Interviewer: The starting design is a nanobody against L-threonylcarbamoyladenylate synthase from the Patescibacteria group.

Target, possibly one domain of the enzyme: MEENQDKIIENLNSEGGVVVMPTDTIYGILGRAFDPKAVDKIYQIKKRTPDKPFIILIADISDLSKFSIQFSDTDKEIFYKIWPGPFSVEFEVNNETFTYRSFGKKLALRLPDNDLLREIIRHTGPLVAPSANLEGEPPAKNIEEAKEYFGDGVDMYVDNGEILEGEPSTLISLRNGEIKILRQGRGVLEL

Starting nanobody: QVQLVESGGGLVQPGGRLRLSCAASGFTFPIEVGQWYRQSPGTERELVAAILFADGRADYGDSVKGRFTISRDNAKTTVYLEMNSLKPEDTATYYCSAVTPRSQYWGRGTQVTVSS

Modelled complex:
């Protein structure tokens, strides 16, 4: 395990820990999905309204049960085809447990195609990972832009150079095996 | 060694009450989410209730909403399920689950039987 990876995990595992780092798509601002202090902090420093959910990164399809999400065998077959990959899946949920990071009855999750990120998640648990920008502003392309947005509000910045204009994930919903594209991004469905 | 041990199951008449406990031991990471699932023979495991340890927010399956209450005791690292107004349909093996930053753990289950 690399020394920088250990520091990322340590910061994320601290109560209210928030890290800016590259994801499978663009620079993101990350916190543990089950840590309400971290999630609230991210909403505050992004100036994002609570009614706009964050996408949650997971390391394994089995992580869905950590959110009490149940799905059919048909749905599972679709997960194996699209994940790991640039697809976020929106689930309808009837839960108060997770309202602090998904407002209303919906959660959006992605299993990223990034080995380092999945390994971090195996040590932290699922992470919220919105883009690294203030609401309504362009995503940060590098750490300098991210520091202009968030300053001292972030516990750690991970510099991985400049990420040229990345495309967000494709957002889909899935009901009884039926796929609906909610937002077309990088992922192209070939079912 | 990590353990989740359920207790409090048994035989009860319709309309009766039970309180399940799930005692957690050997955890080196804090429990973030506690869950109860149940399973009848020949069916898939179904979510009964879930609770966030940080602030006590809870979710319930539709079939148990209003009758069951999940709670936790952070100091004792214990998850509870108060079951009221029990029905024959509630007959199942009840499993506790605990989620930490590293993994999700499962208990061995406790049997609840609701019968005249």
């Amino acid at each position: 395990m690399e020394e920088n990876q250990d520091k990322i995990i340590e910061n994320l595992n601290s109560e209210g820990g928030v890290v800016v780092m590259p994801t499978d798509t663009i620079y993101g601002i990350l916190g543990r999905a089950f840590d309400p202090k971290a999630v609230d902090k991210i909403y505050q420093i992004k100036k994002r309204t609570p009614d706009k959910p964050f996408i949650i990164l997971i390391a394994d399809i089995s992580d869905l049960s950590k959110f009490s999400i149940q799905f059919s065998d048909t749905d599972k077959e679709i997960f194996y085809k699209i994940w790991p990959g640039p697809f976020s899946v929106e689930f309808e949920v009837n839960n108060e447990t997770f309202t602090y990071r998904s407002f209303g009855k919906k959660l959006a999750l992605r299993l990223p195609d990034n080995d380092l990120l999945r390994e971090i998640i195996r040590h932290t648990g699922p992470l919220v990972a919105p883009s690294a920008n203030l609401e309504g502003e362009p995503p940060a392309k590098n750490i300098e832009e991210a520091k202009e947005y968030f300053g001292d509000g972030v516990d750690m910045y991970v510099d991985n150079g400049e990420i040229l204009e990345g495309e967000p994930s494709t957002l889909i919903s899935l009901r009884n095996g039926e796929i609906k594209i909610l937002r077309q991004g990088r992922g192209v469905l070939e079912l | 060694q990590v353990q989740l041990v359920e207790s409090g199951g048994g035989l009860v008449q319709p309309g009766g009450r039970l309180r399940l406990s799930c005692a957690a031991s050997g955890f080196t990471f804090p429990i973030e989410v506690g869950q109860w699932y149940r399973q009848s023979p020949g069916t898939e495991r179904e979510l009964v209730a879930a609770i966030l340890f940080a602030d006590g927010r809870a979710d319930y399956g539709d079939s148990v909403k209003g009758r069951f209450t999940i709670s936790r005791d952070n100091a004792k690292t214990t998850v509870y399920l108060e079951m009221n107004s029990l029905k024959p349909e509630d007959t199942a093996t009840y499993y506790c689950s605990a989620v930490t930053p590293r993994s999700q753990y499962w208990g061995r289950g406790t049997q609840v039987t609701v019968s005249s």

Numbering runs sequentially along each chain, without an antibody scheme. How does the nanobody sit?

Designer: Its CDR1 lies against target F34, with binder E32 forming a salt bridge to target R32. Binder Q35, Y37 and Q104 hydrogen-bond to the target stretch from S65 to S68. CDR2 covers target P36 and the loop from N95 to Y100, while CDR3 reaches target H123 to G125. All these structures are predictions, and every outcome comes from a computed interface score rather than an experiment.

Interviewer: What happens with binder substitutions L52→I and D59→E?

Designer: That design is predicted to bind far worse than the start. Originally, binder L52 rests against target P36, and binder D59 hydrogen-bonds to target E96 and T97. The variant cannot be placed reliably, so its contacts offer no explanation.

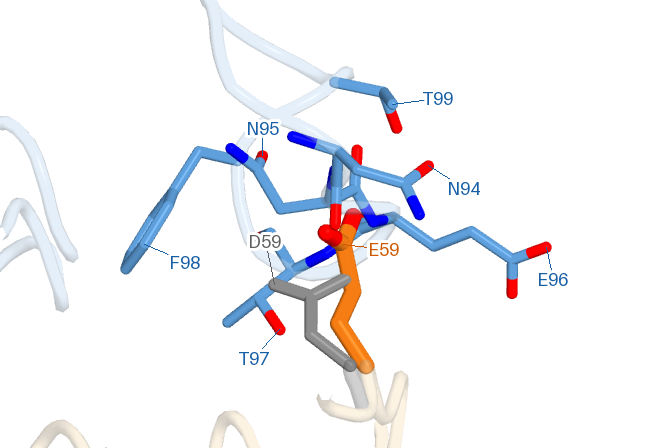
Binder D59→E overlaid on the earlier pose, with the old side chain gray, the new one orange and target N94 to T99 blue. In every panel, a dashed line is a polar contact in that particular model; some don't hold up in repeat predictions, and the text doesn't count them.

Interviewer: And A50→T with P101→L?

Designer: It is far inferior by the score. Binder T50 only grazes target T97. Binder L101 reaches target K66 and H123 but gives up proline's backbone hydrogen bond with target G125. Bonds to target Q70 and T97 also disappear elsewhere, suggesting a wider disturbance.

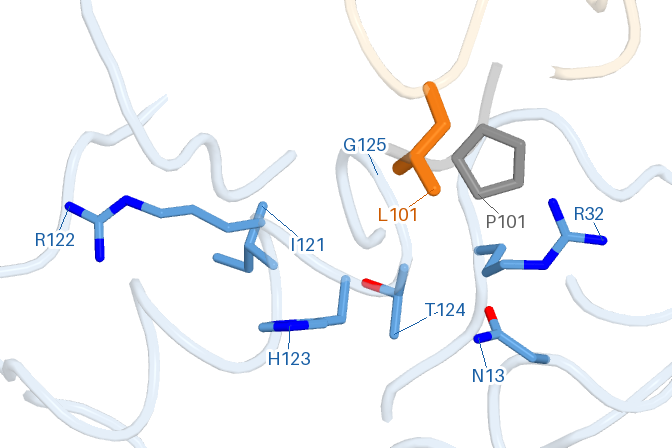
Binder P101→L beside target N13, R32 and I121 to G125.

Interviewer: How about Q35→S with D59→Q?

Designer: The pair is expected to reduce affinity sharply, and no dependable pose emerges. Serine may be too short to bridge target S65 and S68 as binder Q35 does, but the substitution at 59 could equally be responsible.

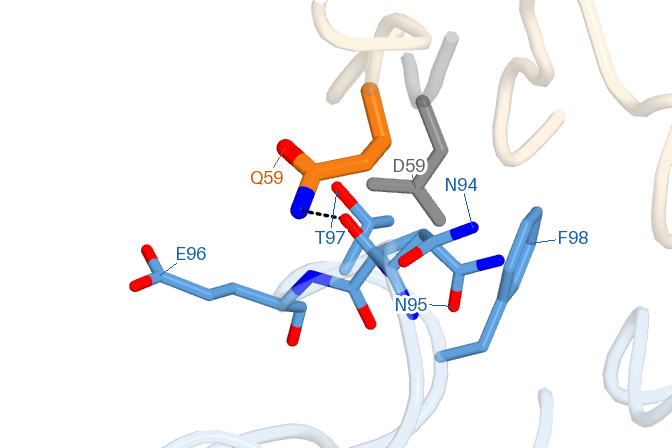
Binder D59→Q with target N94 to F98.

Interviewer: What about R57→K with D59→I?

Designer: Predicted binding is much worse, with the placement left uncertain. Binder R57 originally lies along target E96, T97 and Y100. Lysine retains its charge, whereas isoleucine at 59 cannot make aspartate's side-chain hydrogen bonds, which is plausibly the greater loss.

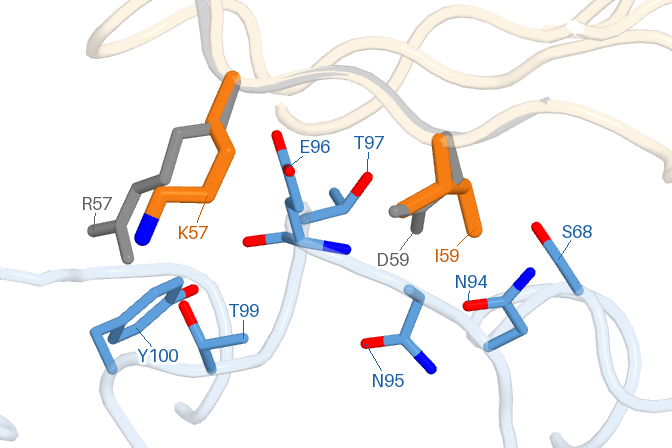
Binder R57→K and D59→I overlaid on the earlier pose, near target E96, T97 and Y100.

Interviewer: Suppose L52→I comes with Q104→N?

Designer: This is far inferior by the score and yields no trustworthy pose. Binder Q104 hydrogen-bonds to target S65 and leans on target K66. Asparagine might fall short of them, or isoleucine's branching might fit poorly beside target P36.

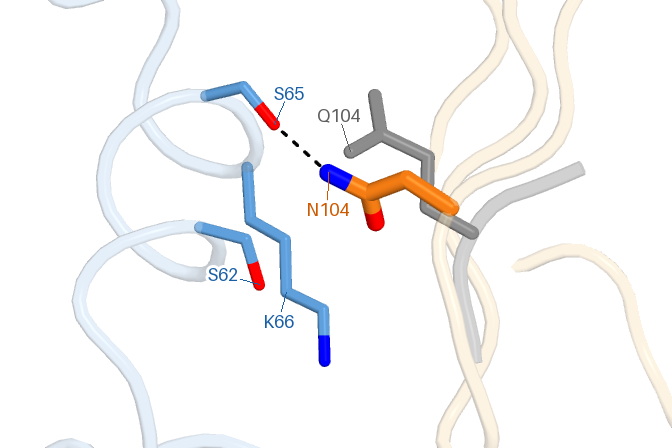
Binder Q104→N with target S62, S65 and K66.

Interviewer: And L52→T with P101→V?

Designer: Expected affinity drops steeply. These substitutions replace the leucine against target P36 and the proline against target T124. Reduced nonpolar contact or a looser CDR3 could matter, but the modelled complex is too uncertain to say.

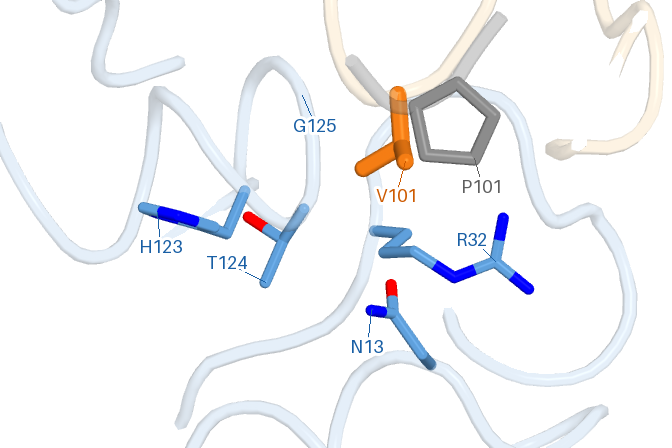
Binder P101→V overlaid on the earlier pose, near target N13 and H123 to G125.

Interviewer: What does A58→Y do alone?

Designer: It is predicted to bind worse. Alanine skims target E96 and T97, while tyrosine finds no consistent partner. Binder D59 loses contacts with target T97, and binder R57 approaches the similarly charged target R101. The bulky ring may be displacing its neighbours.

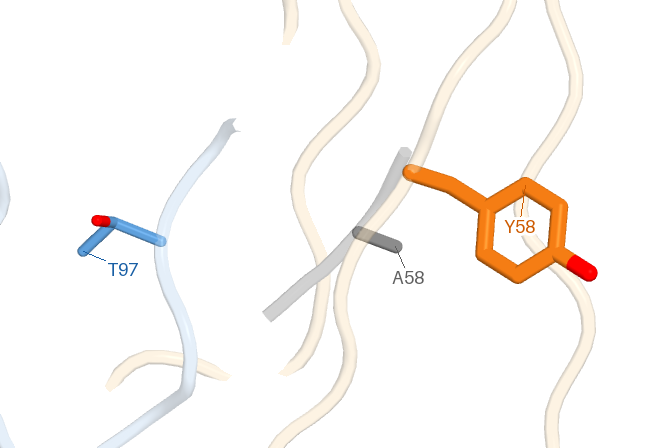
Binder A58→Y beside target T97.

Interviewer: How do T28→S and P101→N fare?

Designer: The design is superior by the score and becomes the best design so far, so both carry forward. Binder position 28 has no stable target contact before or after. Binder N101 preserves the contacts with target T124 and G125 and adds a hydrogen bond to target N13, which proline's side chain cannot offer. Binder R102 also gains a bond to the backbone of target H123. That suggests asparagine is the contributor, though it is not tested alone.

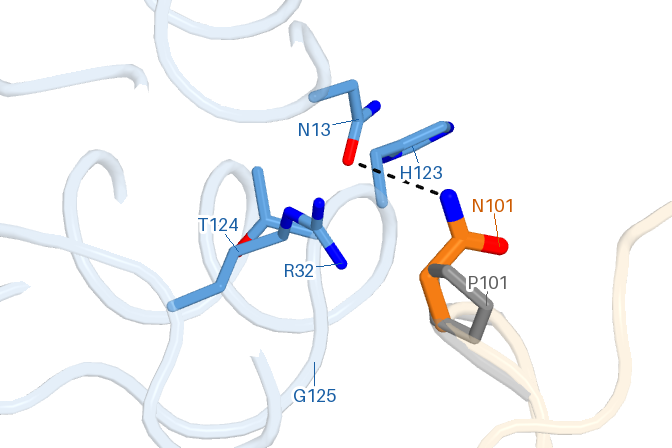
Binder P101→N with target N13, R32 and H123 to G125.

Interviewer: From there, what about A54→G with D55→L?

Designer: They are expected to reduce affinity greatly. Binder A54 sits against target P36, which binder D55 just brushes. Glycine removes a methyl group and adds flexibility, while leucine removes a charge, but without a reliable pose the cause stays open.

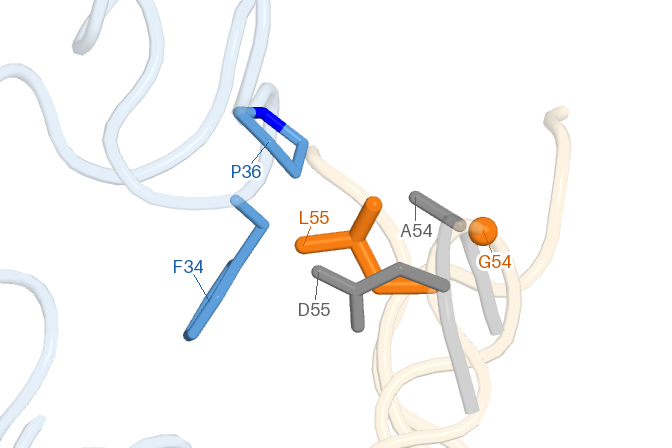
Binder A54→G and D55→L overlaid on the earlier pose, near target F34 and P36.

Interviewer: And Q35→E with A58→L?

Designer: That is predicted to bind much worse. Binder E35 still bonds to target S68 but loses the backbone bonds to target S65 and K66, probably because a carboxylate cannot donate hydrogen bonds as an amide does. Binder L58 makes only glancing contact, and the bond from binder N101 to target N13 disappears.

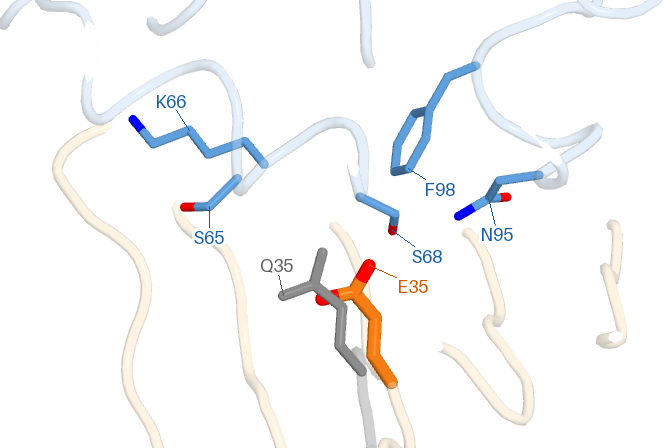
Binder Q35→E with target S65, K66 and S68.

Interviewer: What follows from A50→V with L52→P?

Designer: The result is far inferior by the score. Binder V50 meets target F98, as alanine does in this comparison. Binder P52 loses leucine's contact with target F34 and only grazes target T97. Proline may both remove useful surface and distort CDR2.

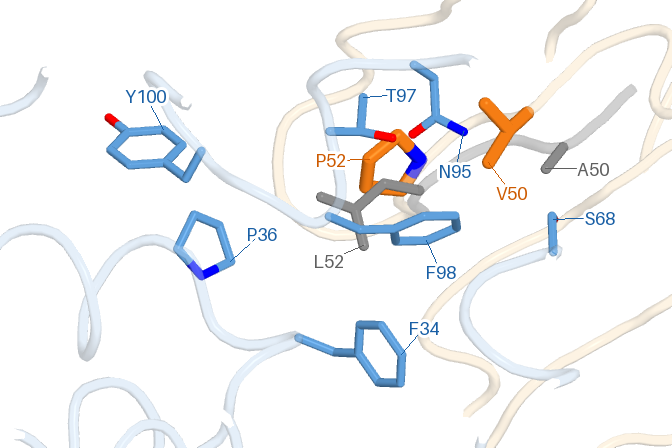
Binder A50→V and L52→P with target F34, P36, T97 and F98.

Interviewer: How about D59→E with S103→R?

Designer: Modelled binding is far worse. Binder E59 keeps contact with target N95 and adds target F98, while position 103 remains at the fringe of target K66. The bond to the backbone of target H123 shifts from binder R102 to N101. These modest changes do not explain so large a drop.

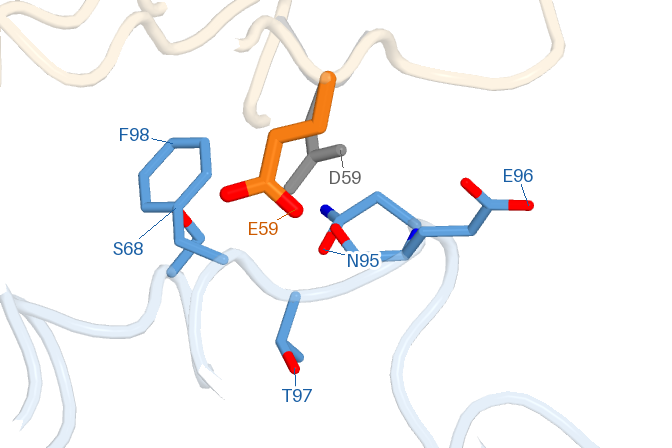
Binder D59→E with target S68 and N95 to F98.

Interviewer: And E32→D by itself?

Designer: It is expected to enhance affinity, and it joins the best design so far. Aspartate keeps both the salt bridge to target R32 and the contact with target F34. A shorter acid may sacrifice less flexibility in making that bridge, but the contacts themselves show no difference.

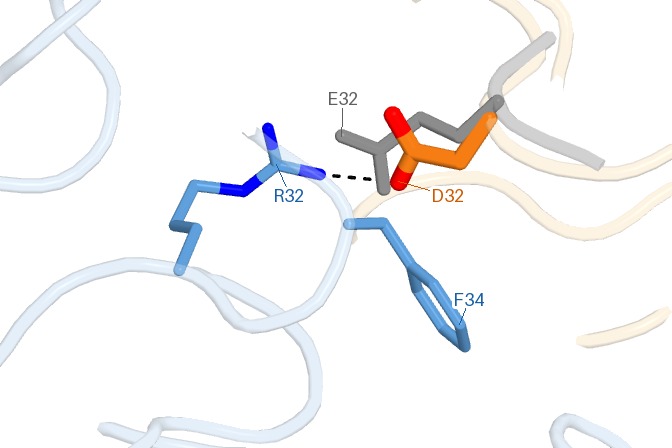
Binder E32→D with target R32 and F34.

Interviewer: What about A50→V with S103→D?

Designer: This design is predicted to bind better, and both substitutions are kept. Here alanine only brushes target S68 and T97, whereas valine settles against target N95 and F98, plausibly filling spare room. Binder D55 also closes onto target P36. Binder D103 has little contact with target K66, although their opposite charges might help, so neither substitution gets sole credit.

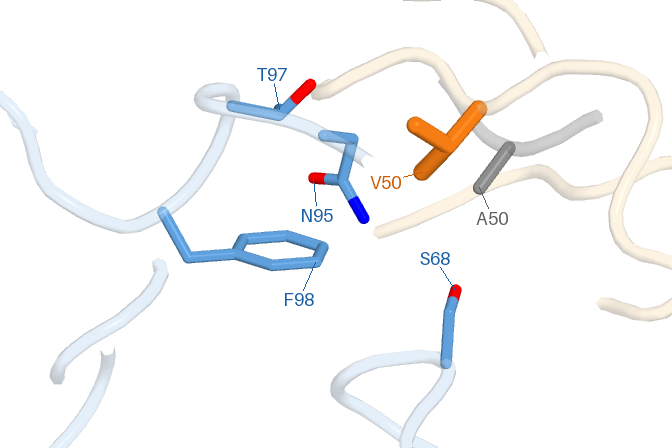
Binder A50→V with target S68, N95, T97 and F98.

Interviewer: On that design, what do D59→E and N101→Y do?

Designer: They make it far inferior by the score. Binder E59 loses the backbone bond to target E96 and brings its negative charge near that acid. Binder Y101 still lies against target H123 and T124 and bonds to target K66, but loses the hydrogen bonds to target N13, T124 and G125. Either change could be costly.

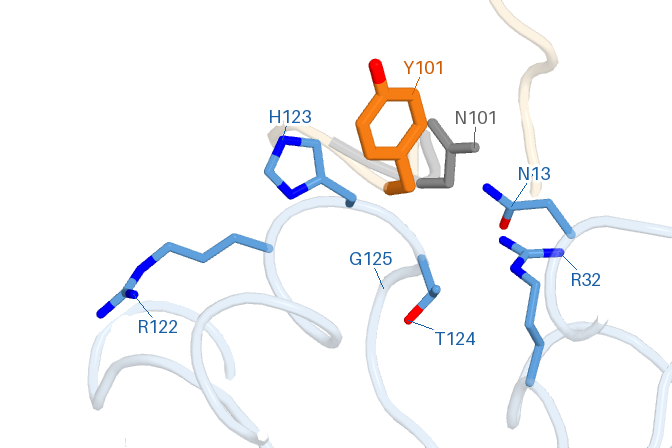
Binder N101→Y with target N13 and R122 to G125.

Interviewer: And D59→E with R102→Y?

Designer: Predicted binding is again much worse. Binder E59 trades the backbone bond to target E96 for likely repulsion. Binder Y102 stays against target H123 but lacks arginine's hydrogen bond to it, and binder N101 loses its backbone bond with target T124.

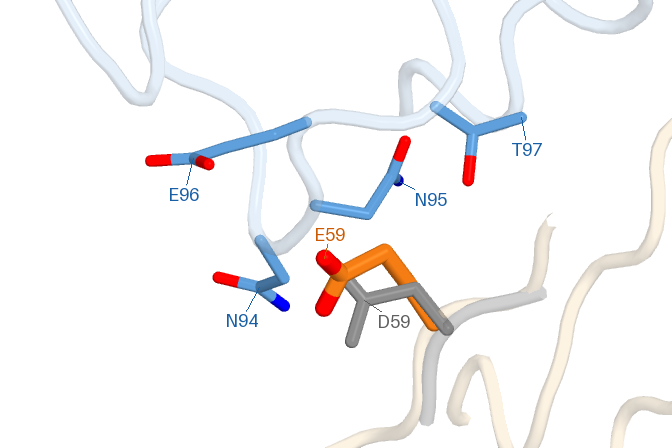
Binder D59→E with target N94 to T97.

Interviewer: How does A58→E with N101→D compare?

Designer: It is expected to reduce affinity substantially. Binder E58, like alanine, hardly reaches target T97. Binder D101 keeps the backbone bond with target G125 but loses those to target N13 and T124, and binder R102 loses its bond to target H123. Aspartate resembles asparagine in size, so the neutral amide may be what matters.

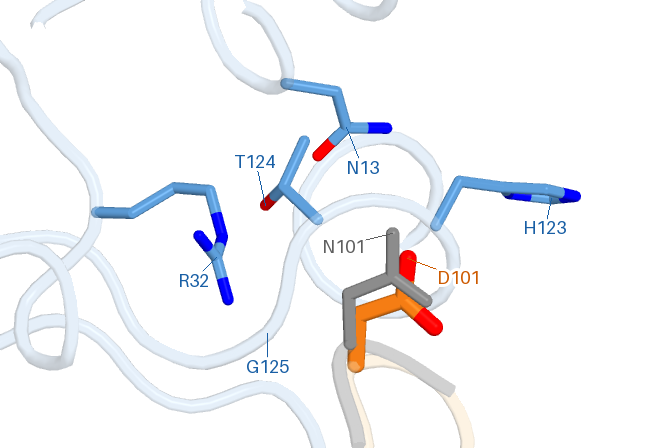
Binder N101→D with target N13 and H123 to G125.

Interviewer: What about R57→K alone?

Designer: It is about level by the score, so arginine stays. Lysine loses contact with target Y100 and only skims target T97, suggesting those contacts contribute little. This also points toward D59→I as the problem in their earlier pairing, although the background differs.

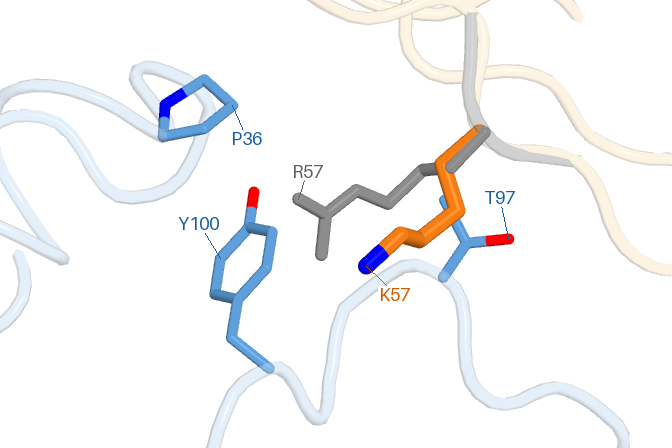
Binder R57→K with target P36, T97 and Y100.

Interviewer: Which design is best overall?

Designer: The one carrying T28→S, E32→D, A50→V, P101→N and S103→D. It is predicted to bind far better than the start, and its interface is modelled with confidence.

Final nanobody: QVQLVESGGGLVQPGGRLRLSCAASGFSFPIDVGQWYRQSPGTERELVAVILFADGRADYGDSVKGRFTISRDNAKTTVYLEMNSLKPEDTATYYCSAVTNRDQYWGRGTQVTVSS

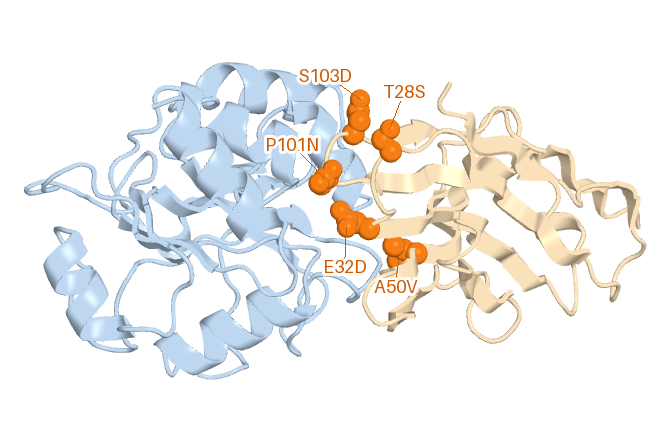
The final complex, with the target pale blue, the binder pale orange and side chains that differ from the start as orange spheres.

Interviewer: So what does this target want from a binder?

Designer: The predictions favor closely fitted polar groups around a modest nonpolar patch. That means a short acid at binder 32 for target R32, glutamines at binder 35 and 104 for the backbone of target S65 and K66, and asparagine at binder 101 for target N13. Binder R102 and D59 supply bonds to the backbone of target H123 and E96, respectively. Binder V33, V50, L52, A54 and V99 cover the patch formed by target F34, P36 and F98.

Lysine is tolerated at binder 57, but the predictions disfavor designs that enlarge A58, replace L52 or D59, or put an acid at 35 or 101. Designs with leucine, valine or tyrosine at 101 also fare poorly. Most of these warnings come from paired substitutions, so they are less certain for any single position.